# Reading an antibody interface, substitution by substitution

The target was a bacterial polymerase nucleotidyl transferase domain-containing protein.

Target sequence: MTTISPKVEVSRDEIAAFCQRWQITEFALFGSILRDDFRPDSDVDVLVSFAPEAKWSLWDIIKMKEELKTKFSREVDFVEKECLRNPFRRYEILSTKQVIYAAQ

Starting antibody Fv, with VH and VL each numbered sequentially: VH: QVQLLQSGAELVRPGASVTLSCKASGYTFTSQIMHWVKQTPVRGLDWIGAFAAKYGMTASNQKVKGRAILTADKSSSTAYMELRSLTSEDSAVYYCTRPLDTLGMDVWGTGTTVTVSS VL: DVLMTQTPLSLPVSLGGQASISCRSSQSLLDVEGDNDLEWYLQKPGQSPKLLIYKASNRASGVPDRFSGSGSGTDFTLKISRVETEDLGVYYCFQTRSDTSTFGGGTKLEIK

Predicted starting complex, target first:
């Protein structure tokens, strides 16, 4: 079992399966999970990109979030890369992210 | 225990707007979805839309497209629905409702009666 | 929009009897995880609706086991064994598969 981070008990295989089901082409961690100030009660920040053909409803997004919450045993901040509008936040996230899964 | 407290009855004229409120207690709802459901005796329950504040995402049915504005205020734990350009067909009871333990609509408000009269 | 067709529109039943309500969707309600995005609600007279069943077959908290949901894809059934007076009201199915969620037209459960 290869975990995605030493700070959580989530395997890379679990994330790959999740991404394949939801047509996610890139899954990345960002935020406090990548830093020393990550706490046991910290939310996990994830950044995703969807395949162009993926057309997920509001309900589907909520299902993805709840599935990730279960896997991480904590709240997950689920951010879609194509919906990042603030150029400073976008730059910070994209320059500091750690890619966990990328589709070939 | 989570409760949804809705604003009181509204009597409005055709063409006007109304804003309905739904105050949550027991949980913060800013990171969760809030649904709005219309009820009339003839048509029964009719889903209007939902707002997921964390992602700034809304969905609404075609009957209210462009007329329904769904928002939330985290500081007061209150969700709002503004319905514009009212007609007599908008006279109904309106519920707010949200998930709690399931992805279904576990918690329902008490309903707000809106009457649109000329 | 996904069309949700409930039958019957009115269902008279004897106390202690069994009731069966059908809901059919115009498209499959299966999601990518194999769950059916179908829920059942009951609205008793003078009350707000109440969730009974989610994911087609799971009872919500506090719902008696005489309520059971079944079906998959496009055809769903709610069964009520040993009907009691507290079960009277209007039952609705509800889908969340599409961008626009829709209710069925409702089934009124009433005493013969």
């Amino acid at each position: 079992m290869t975990t995605i981070s030493p700070k959580v008990e989530v395997s890379r295989d679990e994330i790959a399966a999740f991404c394949q089901r939801w047509q996610i082409t890139e899954f990345a961690l960002f935020g406090s999970i990548l830093r020393d100030d990550f706490r046991p009660d910290s939310d996990v920040d994830v950044l995703v990109s969807f395949a162009p053909e993926a057309k997920w409803s509001l309900w589907d997004i909520i299902k993805m979030k709840e599935e990730l919450k279960t896997k991480f045993s904590r709240e997950v901040d689920f951010v879609e890369k194509e919906c990042l509008r603030n150029p400073f936040r976008r730059y910070e996230i994209l320059s500091t992210k750690q890619v966990i899964y990328a589709a070939q | 225990q989570v409760q949804l407290l809705q604003s009181g009855a509204e009597l409005v004229r055709p063409g006007a707007s109304v804003t309905l409120s739904c105050k949550a207690s027991g949980y913060t709802f800013t990171s969760q979805i809030m649904h709005w459901v219309k009820q009339t005796p003839v048509r029964g329950l009719d889903w209007i839309g939902a707002f997921a504040a964390k992602y700034g995402m809304t969905a609404s049915n075609q009957k209210v497209k462009g007329r329904a504005i769904l928002t939330a205020d985290k500081s007061s734990s209150t969700a709002y629905m503004e319905l514009r350009s009212l007609t007599s067909e908008d006279s109904a009871v309106y519920y707010c409702t949200r998930p709690l333990d399931t992805l279904g609509m576990d918690v329902w408000g008490t309903g707000t009666t809106v009457t649109v009269s000329s | 929009d996904v069309l949700m067709t409930q039958t019957p529109l009115s269902l008279p039943v004897s106390l202690g009897g069994q009731a069966s309500i059908s809901c059919r969707s115009s498209q499959s309600l299966l999601d990518v995880e194999g769950d059916n995005d179908l829920e059942w609600y009951l609205q008793k007279p003078g009350q707000s609706p109440k969730l009974l069943i989610y994911k087609a077959s799971n009872r919500a908290s506090g719902v008696p086991d005489r309520f059971s949901g079944s079906g998959s894809g496009t055809d769903f059934t709610l069964k009520i064994s040993r009907v009691e007076t507290e079960d009277l009201g209007v039952y609705y199915c509800f889908q969340t598969r599409s961008d626009t969620s829709t209710f069925g037209g409702g089934t009124k459960l009433e005493i013969k």

Every structure and outcome here came from computational prediction, and none from an assay.

## CDR-L3 and the VH loops

Step 1 introduced VL Arg97Met and Ser98Asp in CDR-L3, and the result was a decline in predicted binding. VL Arg97 had formed a salt bridge with target Asp60 while lying near the like-charged target Lys63, and VL Ser98 had only grazed the target. The variant could not be placed reliably. Removing a positive charge near target Asp60 may have hurt, though the two substitutions were not separated. The starting design remained the parent sequence, the best design so far and the basis for the next step.

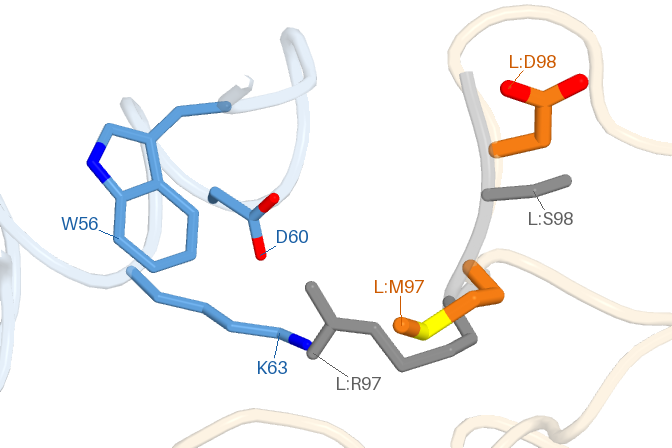
VL Arg97Met and Ser98Asp with target Trp56, Asp60 and Lys63, showing old side chains in gray, new ones in orange and target residues in blue. Dashes in these pictures mark polar contacts in a single prediction; the text follows the consensus of the predictions, so the two can differ.

Under VH Met57Gly and VL Asp37Glu, in step 2, the predicted interface became weaker, and both were dropped. VH Met57, in CDR-H2, had rested against target Leu58 and Ile61, while VL Asp37, in CDR-L1, had paired with target Lys63. No dependable pose emerged. Glycine has no side chain to cover a hydrophobic patch, and the longer glutamate may have misplaced the charge, so either could have contributed.

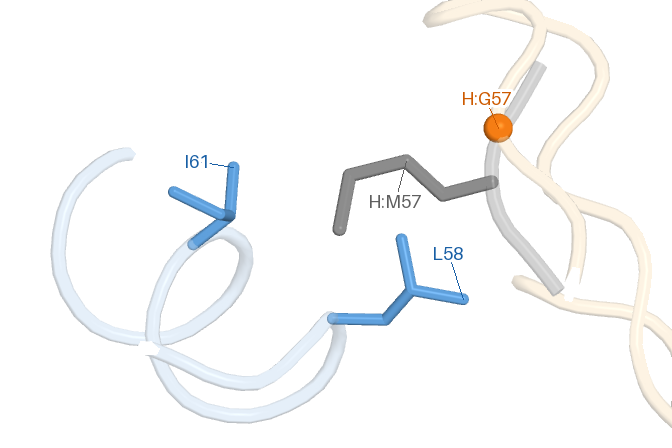
VH Met57Gly beside target Leu58 and Ile61.

By the model's reckoning, the VH His35Val variant of step 3 was a stronger binder than the parent sequence, which it replaced. The CDR-H1 histidine had packed against target Trp59, whereas valine scarcely reached it. Meanwhile, in CDR-H3, VH Pro99 came against that tryptophan, and VH Asp101 met target Glu66 despite their like charges. The benefit may have come from the neighbouring loop settling differently in this sequence.

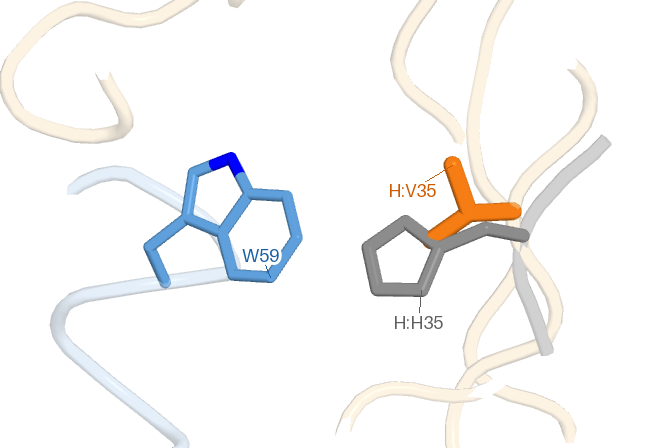
VH His35Val beside target Trp59.

Introducing VL Ser98Ala in step 4 gave no real shift in predicted binding, and it was not kept. Serine and alanine both merely brushed target Ser57 and Trp59, suggesting that the hydroxyl contributed little.

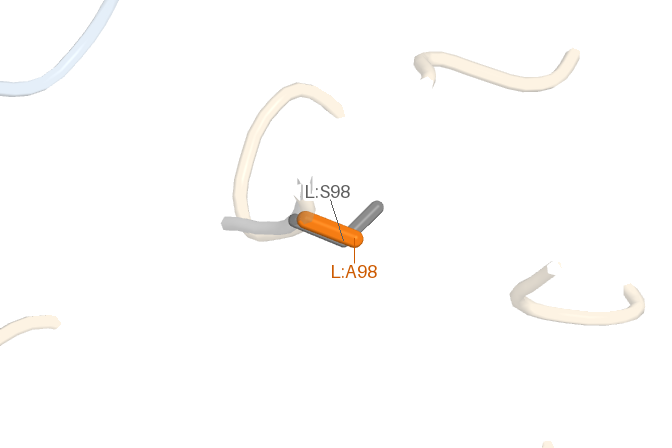
VL Ser98Ala, with no target residue near enough to draw.

## CDR-L3 and its neighbours around target Trp59

Under the step 5 substitutions, VH Thr102Glu with VL Val32Phe and Thr96Ser, the modelled interface became much weaker, so the parent sequence stood. VH Thr102, in CDR-H3, had lain against target Lys63 and Glu66. Glutamate held no lasting contact, perhaps because target Glu66 repelled it. VL Phe32 kept the valine's contacts with target Trp22 and Trp56, and VL Ser96 still met target Trp59. A retained contact can still fit poorly, however, so the loss could not be assigned to one substitution.

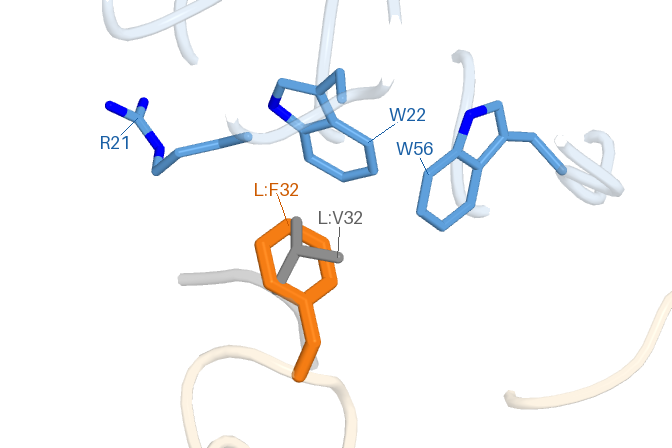
VL Val32Phe with target Arg21, Trp22 and Trp56.

The model rated the VL Ser98Glu variant of step 6 about as good a binder as the parent sequence, which was retained. Glutamate, like serine and alanine, only skimmed target Ser57 and Trp59. Such indifference to size and charge suggested a side chain at the margin of the interface.

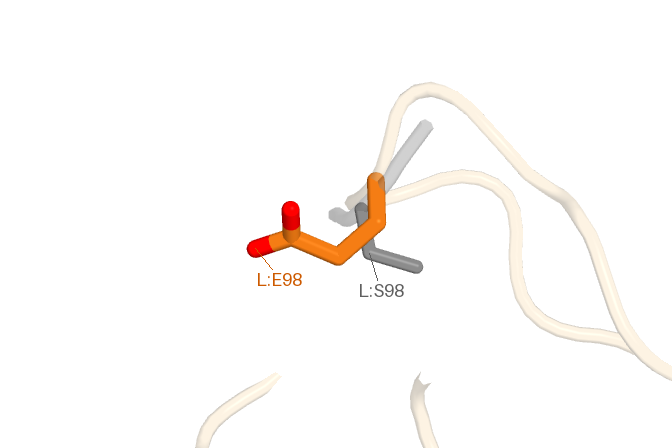
VL Ser98Glu, with no target residue within drawing distance.

Step 7 introduced VL Thr96Val, Arg97Lys and Asp99Ala, with essentially no change in predicted binding, and none was carried forward. VL Val96 packed against target Trp59 as the similarly shaped threonine had, and VL position 99 stayed in marginal contact. VL Lys97 kept the positive charge but lost the salt bridge to target Asp60. Elsewhere, VH Thr102 gained target Ile62 and VH Ala52 left target Leu58. Either that salt bridge was dispensable or other changes offset its loss.

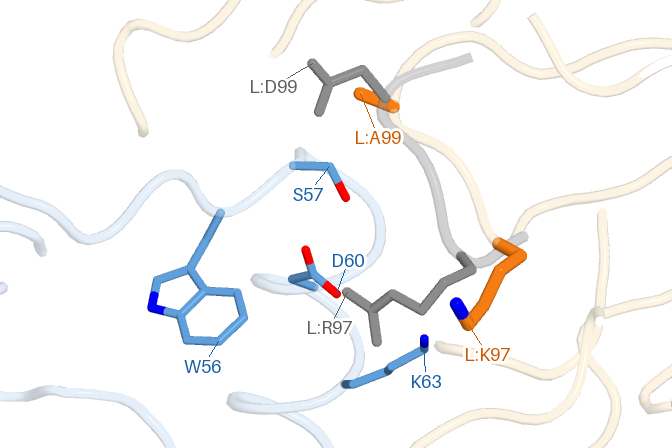
VL Arg97Lys and Asp99Ala with target Trp56, Ser57, Asp60 and Lys63.

Under VL Ser101Arg, in step 8, the computed interface became weaker, and the serine stayed. Its hydrogen bond to target Trp59 gave way to packing by arginine, and the binder moved. VH Ile33, Trp47 and Ala50 reached that tryptophan, but VH Pro99 left it, VH Ala52 lost target Leu58, and VH Thr102 lost target Lys63. This CDR-L3 site probably suited a small hydrogen-bonding side chain better than a long charged one.

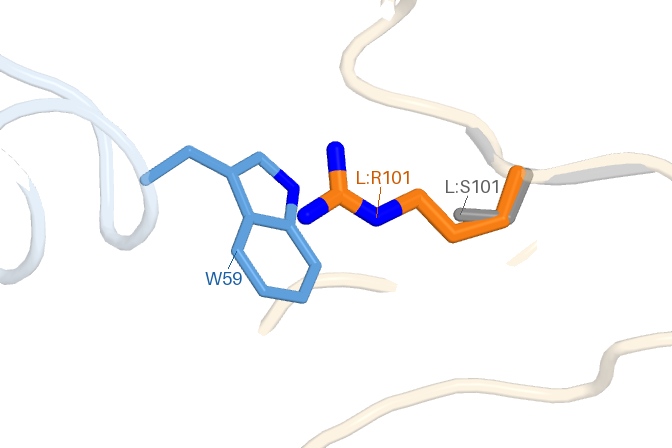
VL Ser101Arg beside target Trp59, with the old binder laid onto the new pose.

## CDR-L1 at target Trp22 and CDR-H2 at target Leu58

By the model's reckoning, the VL Val32Pro variant of step 9 bound about as well as the parent sequence, and it was not adopted. Proline preserved the packing against target Trp22 and Trp56 and added target Arg21. Like charges also drew together, VH Lys54 with target Lys65 and VL Asp37 with target Asp60. One compact nonpolar residue apparently could stand in for another here.

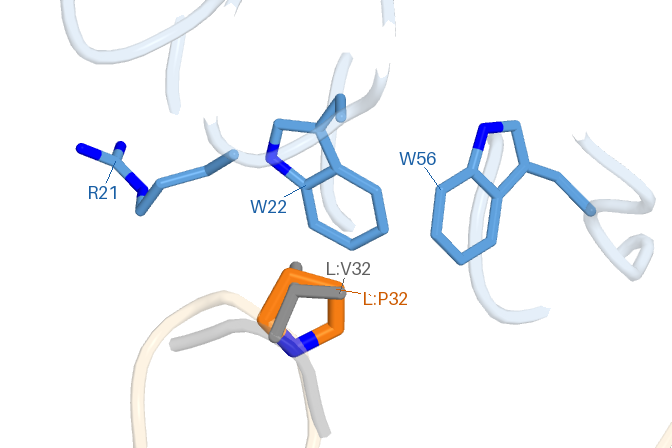
VL Val32Pro with target Arg21, Trp22 and Trp56.

Introducing VH Met57Leu and Thr102Gly in step 10 brought a decline in predicted binding, and the pair was set aside. VH Leu57 covered target Leu58 and Ile61 as methionine had. VH Gly102 gave up the threonine's contacts with target Lys63 and Glu66 and only grazed target Ile62, while VH Ser31 gained a hydrogen bond to target Lys65. Lost CDR-H3 packing was a plausible cause, as in step 5, though neither step isolated it.

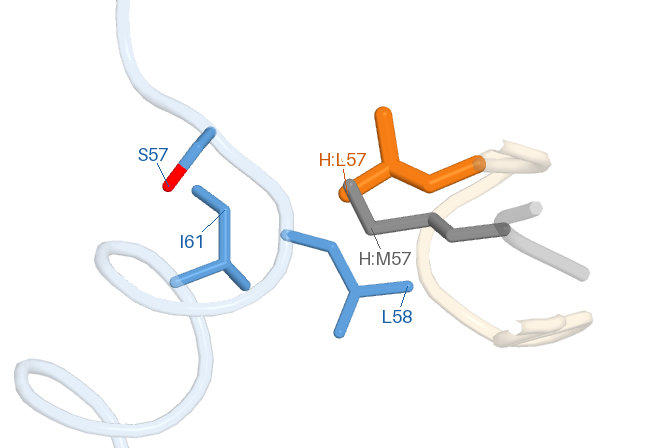
VH Met57Leu with target Ser57, Leu58 and Ile61.

Under VH Met57Leu and VL Glu33Leu, in step 11, the predicted interface became stronger, and both entered the parent sequence. VH Leu57 again lay against target Leu58 and Ile61. VL Glu33 had formed a salt bridge with target Arg21 but also sat near the negative target Glu67, whereas leucine packed against target Trp22. Trading mixed electrostatics for nonpolar contact with an aromatic ring may explain the gain, although neither substitution was tested alone.

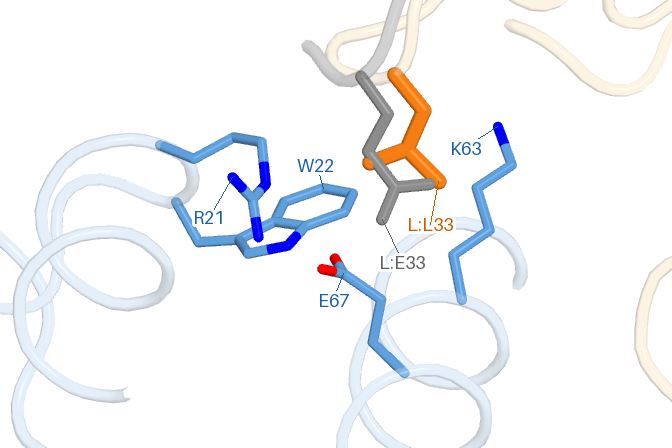
VL Glu33Leu with target Arg21, Trp22, Lys63 and Glu67.

The step 12 variant, VL Val32Trp with Thr96Tyr, was a far weaker binder than the parent sequence in the model's estimate, and was discarded. VL Val32 had nestled against target Arg21, Trp22 and Trp56, and VL Thr96 against target Trp59. With no trustworthy pose, the new contacts were unknown. Large rings may have crowded sites already occupied by the target's tryptophans.

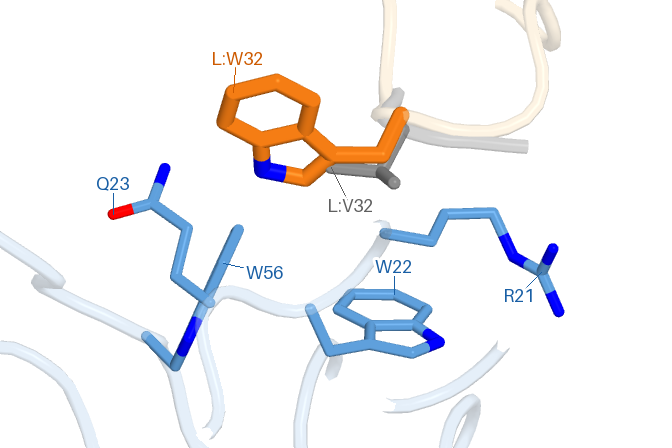
VL Val32Trp with target Arg21, Trp22, Gln23 and Trp56.

## Both chains along the target helix bearing Lys63

Step 13 introduced VH Pro99Ser with VL Asp37Val and Arg97Leu, and predicted binding fell steeply, leaving the parent sequence unchanged. VH Pro99 had touched target Trp59, while VL Asp37 and Arg97 had formed salt bridges with target Lys63 and Asp60, respectively. The variant's placement was uncertain, but nonpolar side chains can make neither bridge. Stranding those target charges, perhaps while loosening CDR-H3, was a reasonable explanation.

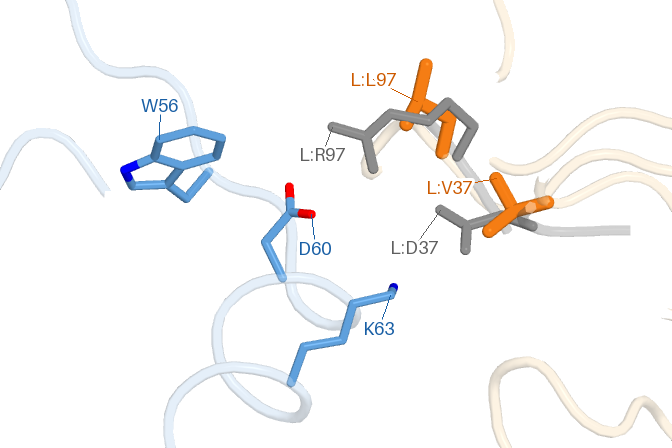
VL Arg97Leu and Asp37Val with target Trp56, Asp60 and Lys63.

Under VH Ile33Leu, VH Tyr55Thr and VL Asp37Lys, in step 14, the modelled interface became much weaker, and all three were dropped. VH Ile33 had contacted target Ile62. VH Tyr55 had lain against target Ile61 and Lys65, hydrogen bonding to the latter. The model found no convincing arrangement for the variant. Lysine at VL position 37 would be expected to repel target Lys63, the aspartate's former partner, though losing the tyrosine ring or reshaping VH position 33 could also have mattered.

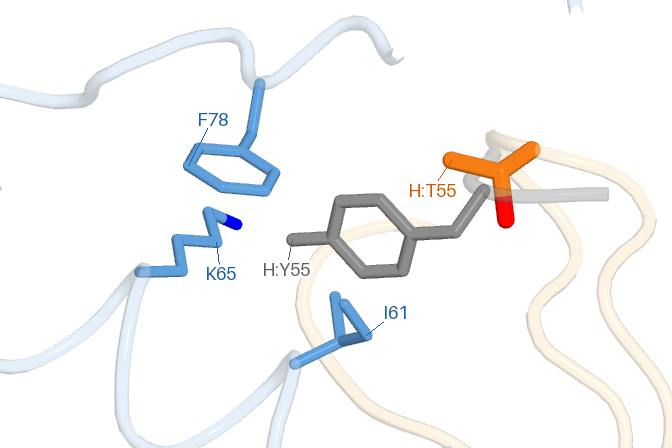
VH Tyr55Thr with target Ile61, Lys65 and Phe78, the variant laid onto the earlier design's pose.

Step 15 combined VH Val35His, VH Ala52His and VL Thr96Leu, and by the model's reckoning this variant was a stronger binder, so it became the parent sequence. The restored VH His35 packed against target Trp59, which valine had hardly reached. VL Leu96 kept the threonine's contact with that ring, and VH Ile33 and the framework residue VH Trp47 joined them as VH Pro99 withdrew. VH Leu103 also gained target Lys63.

There were other losses. VH His52 only brushed target Ile62, where alanine had packed against target Leu58. VH Ile33 left target Ile62, and VH Lys54 lost a salt bridge to target Asp77. Fuller enclosure of target Trp59 may have outweighed these, but no single substitution could be credited. Read alongside step 3, the result suggested that the preference at VH position 35 might depend on its neighbours.

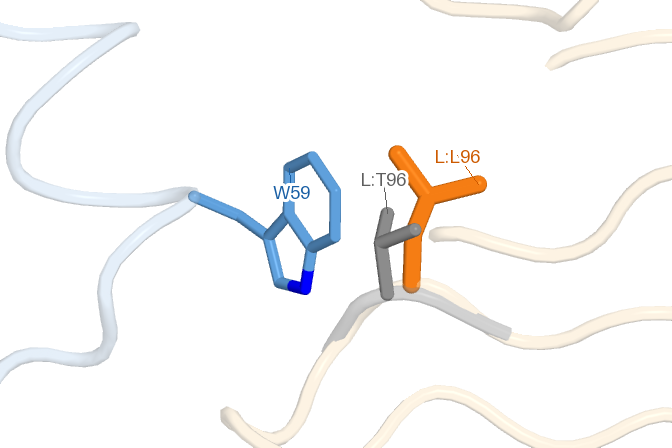
VL Thr96Leu beside target Trp59.

Introducing VH Gln32Pro in step 16 lowered predicted binding, and the glutamine was kept. Neither residue made persistent contact with the target, and VH Ile33 even regained target Ile62, so the contacts did not explain the decline. Proline may have constrained the CDR-H1 backbone unfavorably.

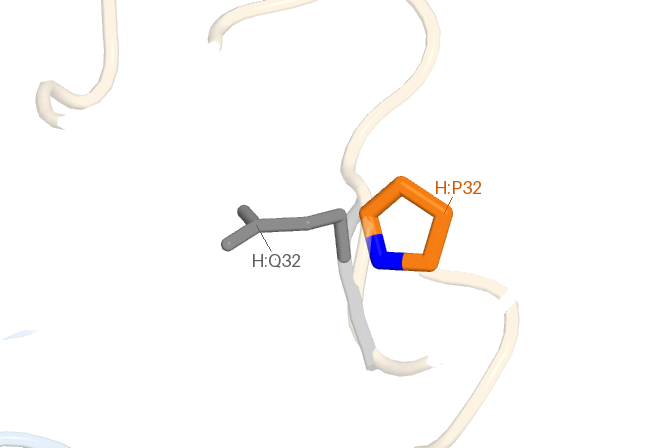
VH Gln32Pro, with no target residue close enough to show.

Under VH Ala50Arg with VL Asp31Leu and Leu33Tyr, in step 17, the predicted interface became far weaker, and none was retained. VL Leu31 exchanged the aspartate's salt bridge to target Lys63 for packing against target Arg21, Trp22 and Trp56. VL Tyr33 met target Gln20 in place of Trp22 and Lys63. VH Arg50 pressed against target Trp59, which alanine had only grazed, while VH His35 and Trp47 lost it. The binder shifted, gaining hydrogen bonds to target Glu66 and Lys69 that apparently did not repay the lost salt bridge and disturbed tryptophan site.

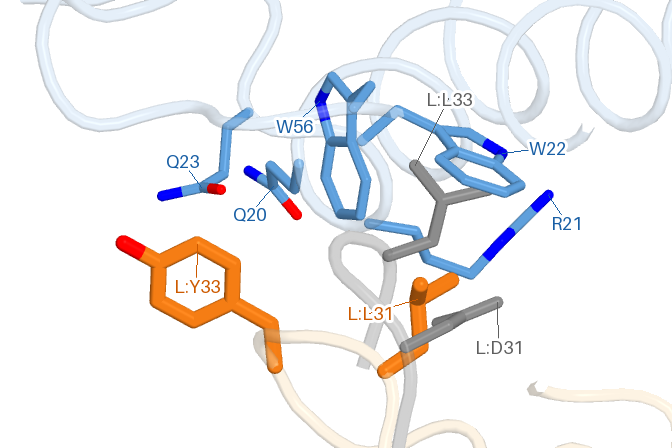
VL Asp31Leu and Leu33Tyr with target Gln20, Arg21, Trp22, Gln23 and Trp56, the old binder laid onto the new pose.

## The interface as a whole

The best design was the one from step 15: VH: QVQLLQSGAELVRPGASVTLSCKASGYTFTSQIMHWVKQTPVRGLDWIGAFHAKYGLTASNQKVKGRAILTADKSSSTAYMELRSLTSEDSAVYYCTRPLDTLGMDVWGTGTTVTVSS VL: DVLMTQTPLSLPVSLGGQASISCRSSQSLLDVLGDNDLEWYLQKPGQSPKLLIYKASNRASGVPDRFSGSGSGTDFTLKISRVETEDLGVYYCFQLRSDTSTFGGGTKLEIK

It differed from the start by VH Ala52His, VH Met57Leu, VL Glu33Leu and VL Thr96Leu, since VH position 35 had returned to histidine. Its predicted binding was far better than that of the starting design, with moderate confidence in the modelled interface.

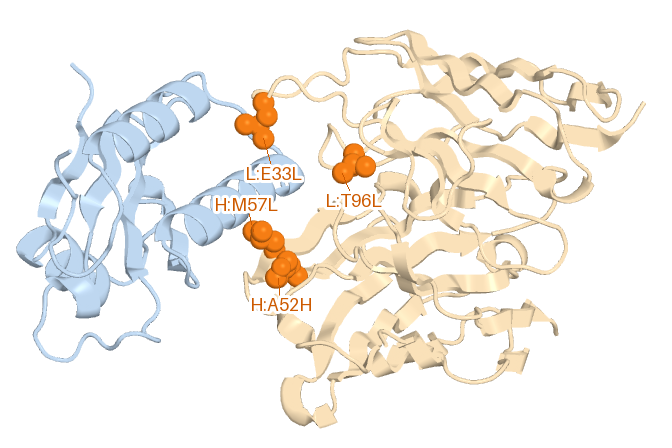
The final complex, with the target in pale blue, the binder in pale orange and side chains that differ from the start as orange spheres.

The predictions favored a binder that enclosed target Trp59, using VH Ile33, His35 and Trp47 and VL Leu96 for packing and the small VL Ser101 for a hydrogen bond. They also favored moderately sized nonpolar residues on two further patches: VH Leu57 against target Leu58 and Ile61, and VL Val32 and Leu33 around target Trp22. The best design kept the acidic VL Asp31 and Asp37 at target Lys63, the basic VL Arg97 at target Asp60, and the aromatic VH Tyr55 against target Lys65. VL position 98 tolerated both alanine and glutamate.

The clearest things to avoid, because each was tested alone, were arginine at VL position 101 and proline at VH position 32. With less certainty about individual causes, the predictions also disfavored aromatic rings at VL positions 32, 33 and 96, glycine at VH position 57, glycine or glutamate at VH position 102, arginine at VH position 50, and removal or reversal of the charges paired with target Asp60 and Lys63.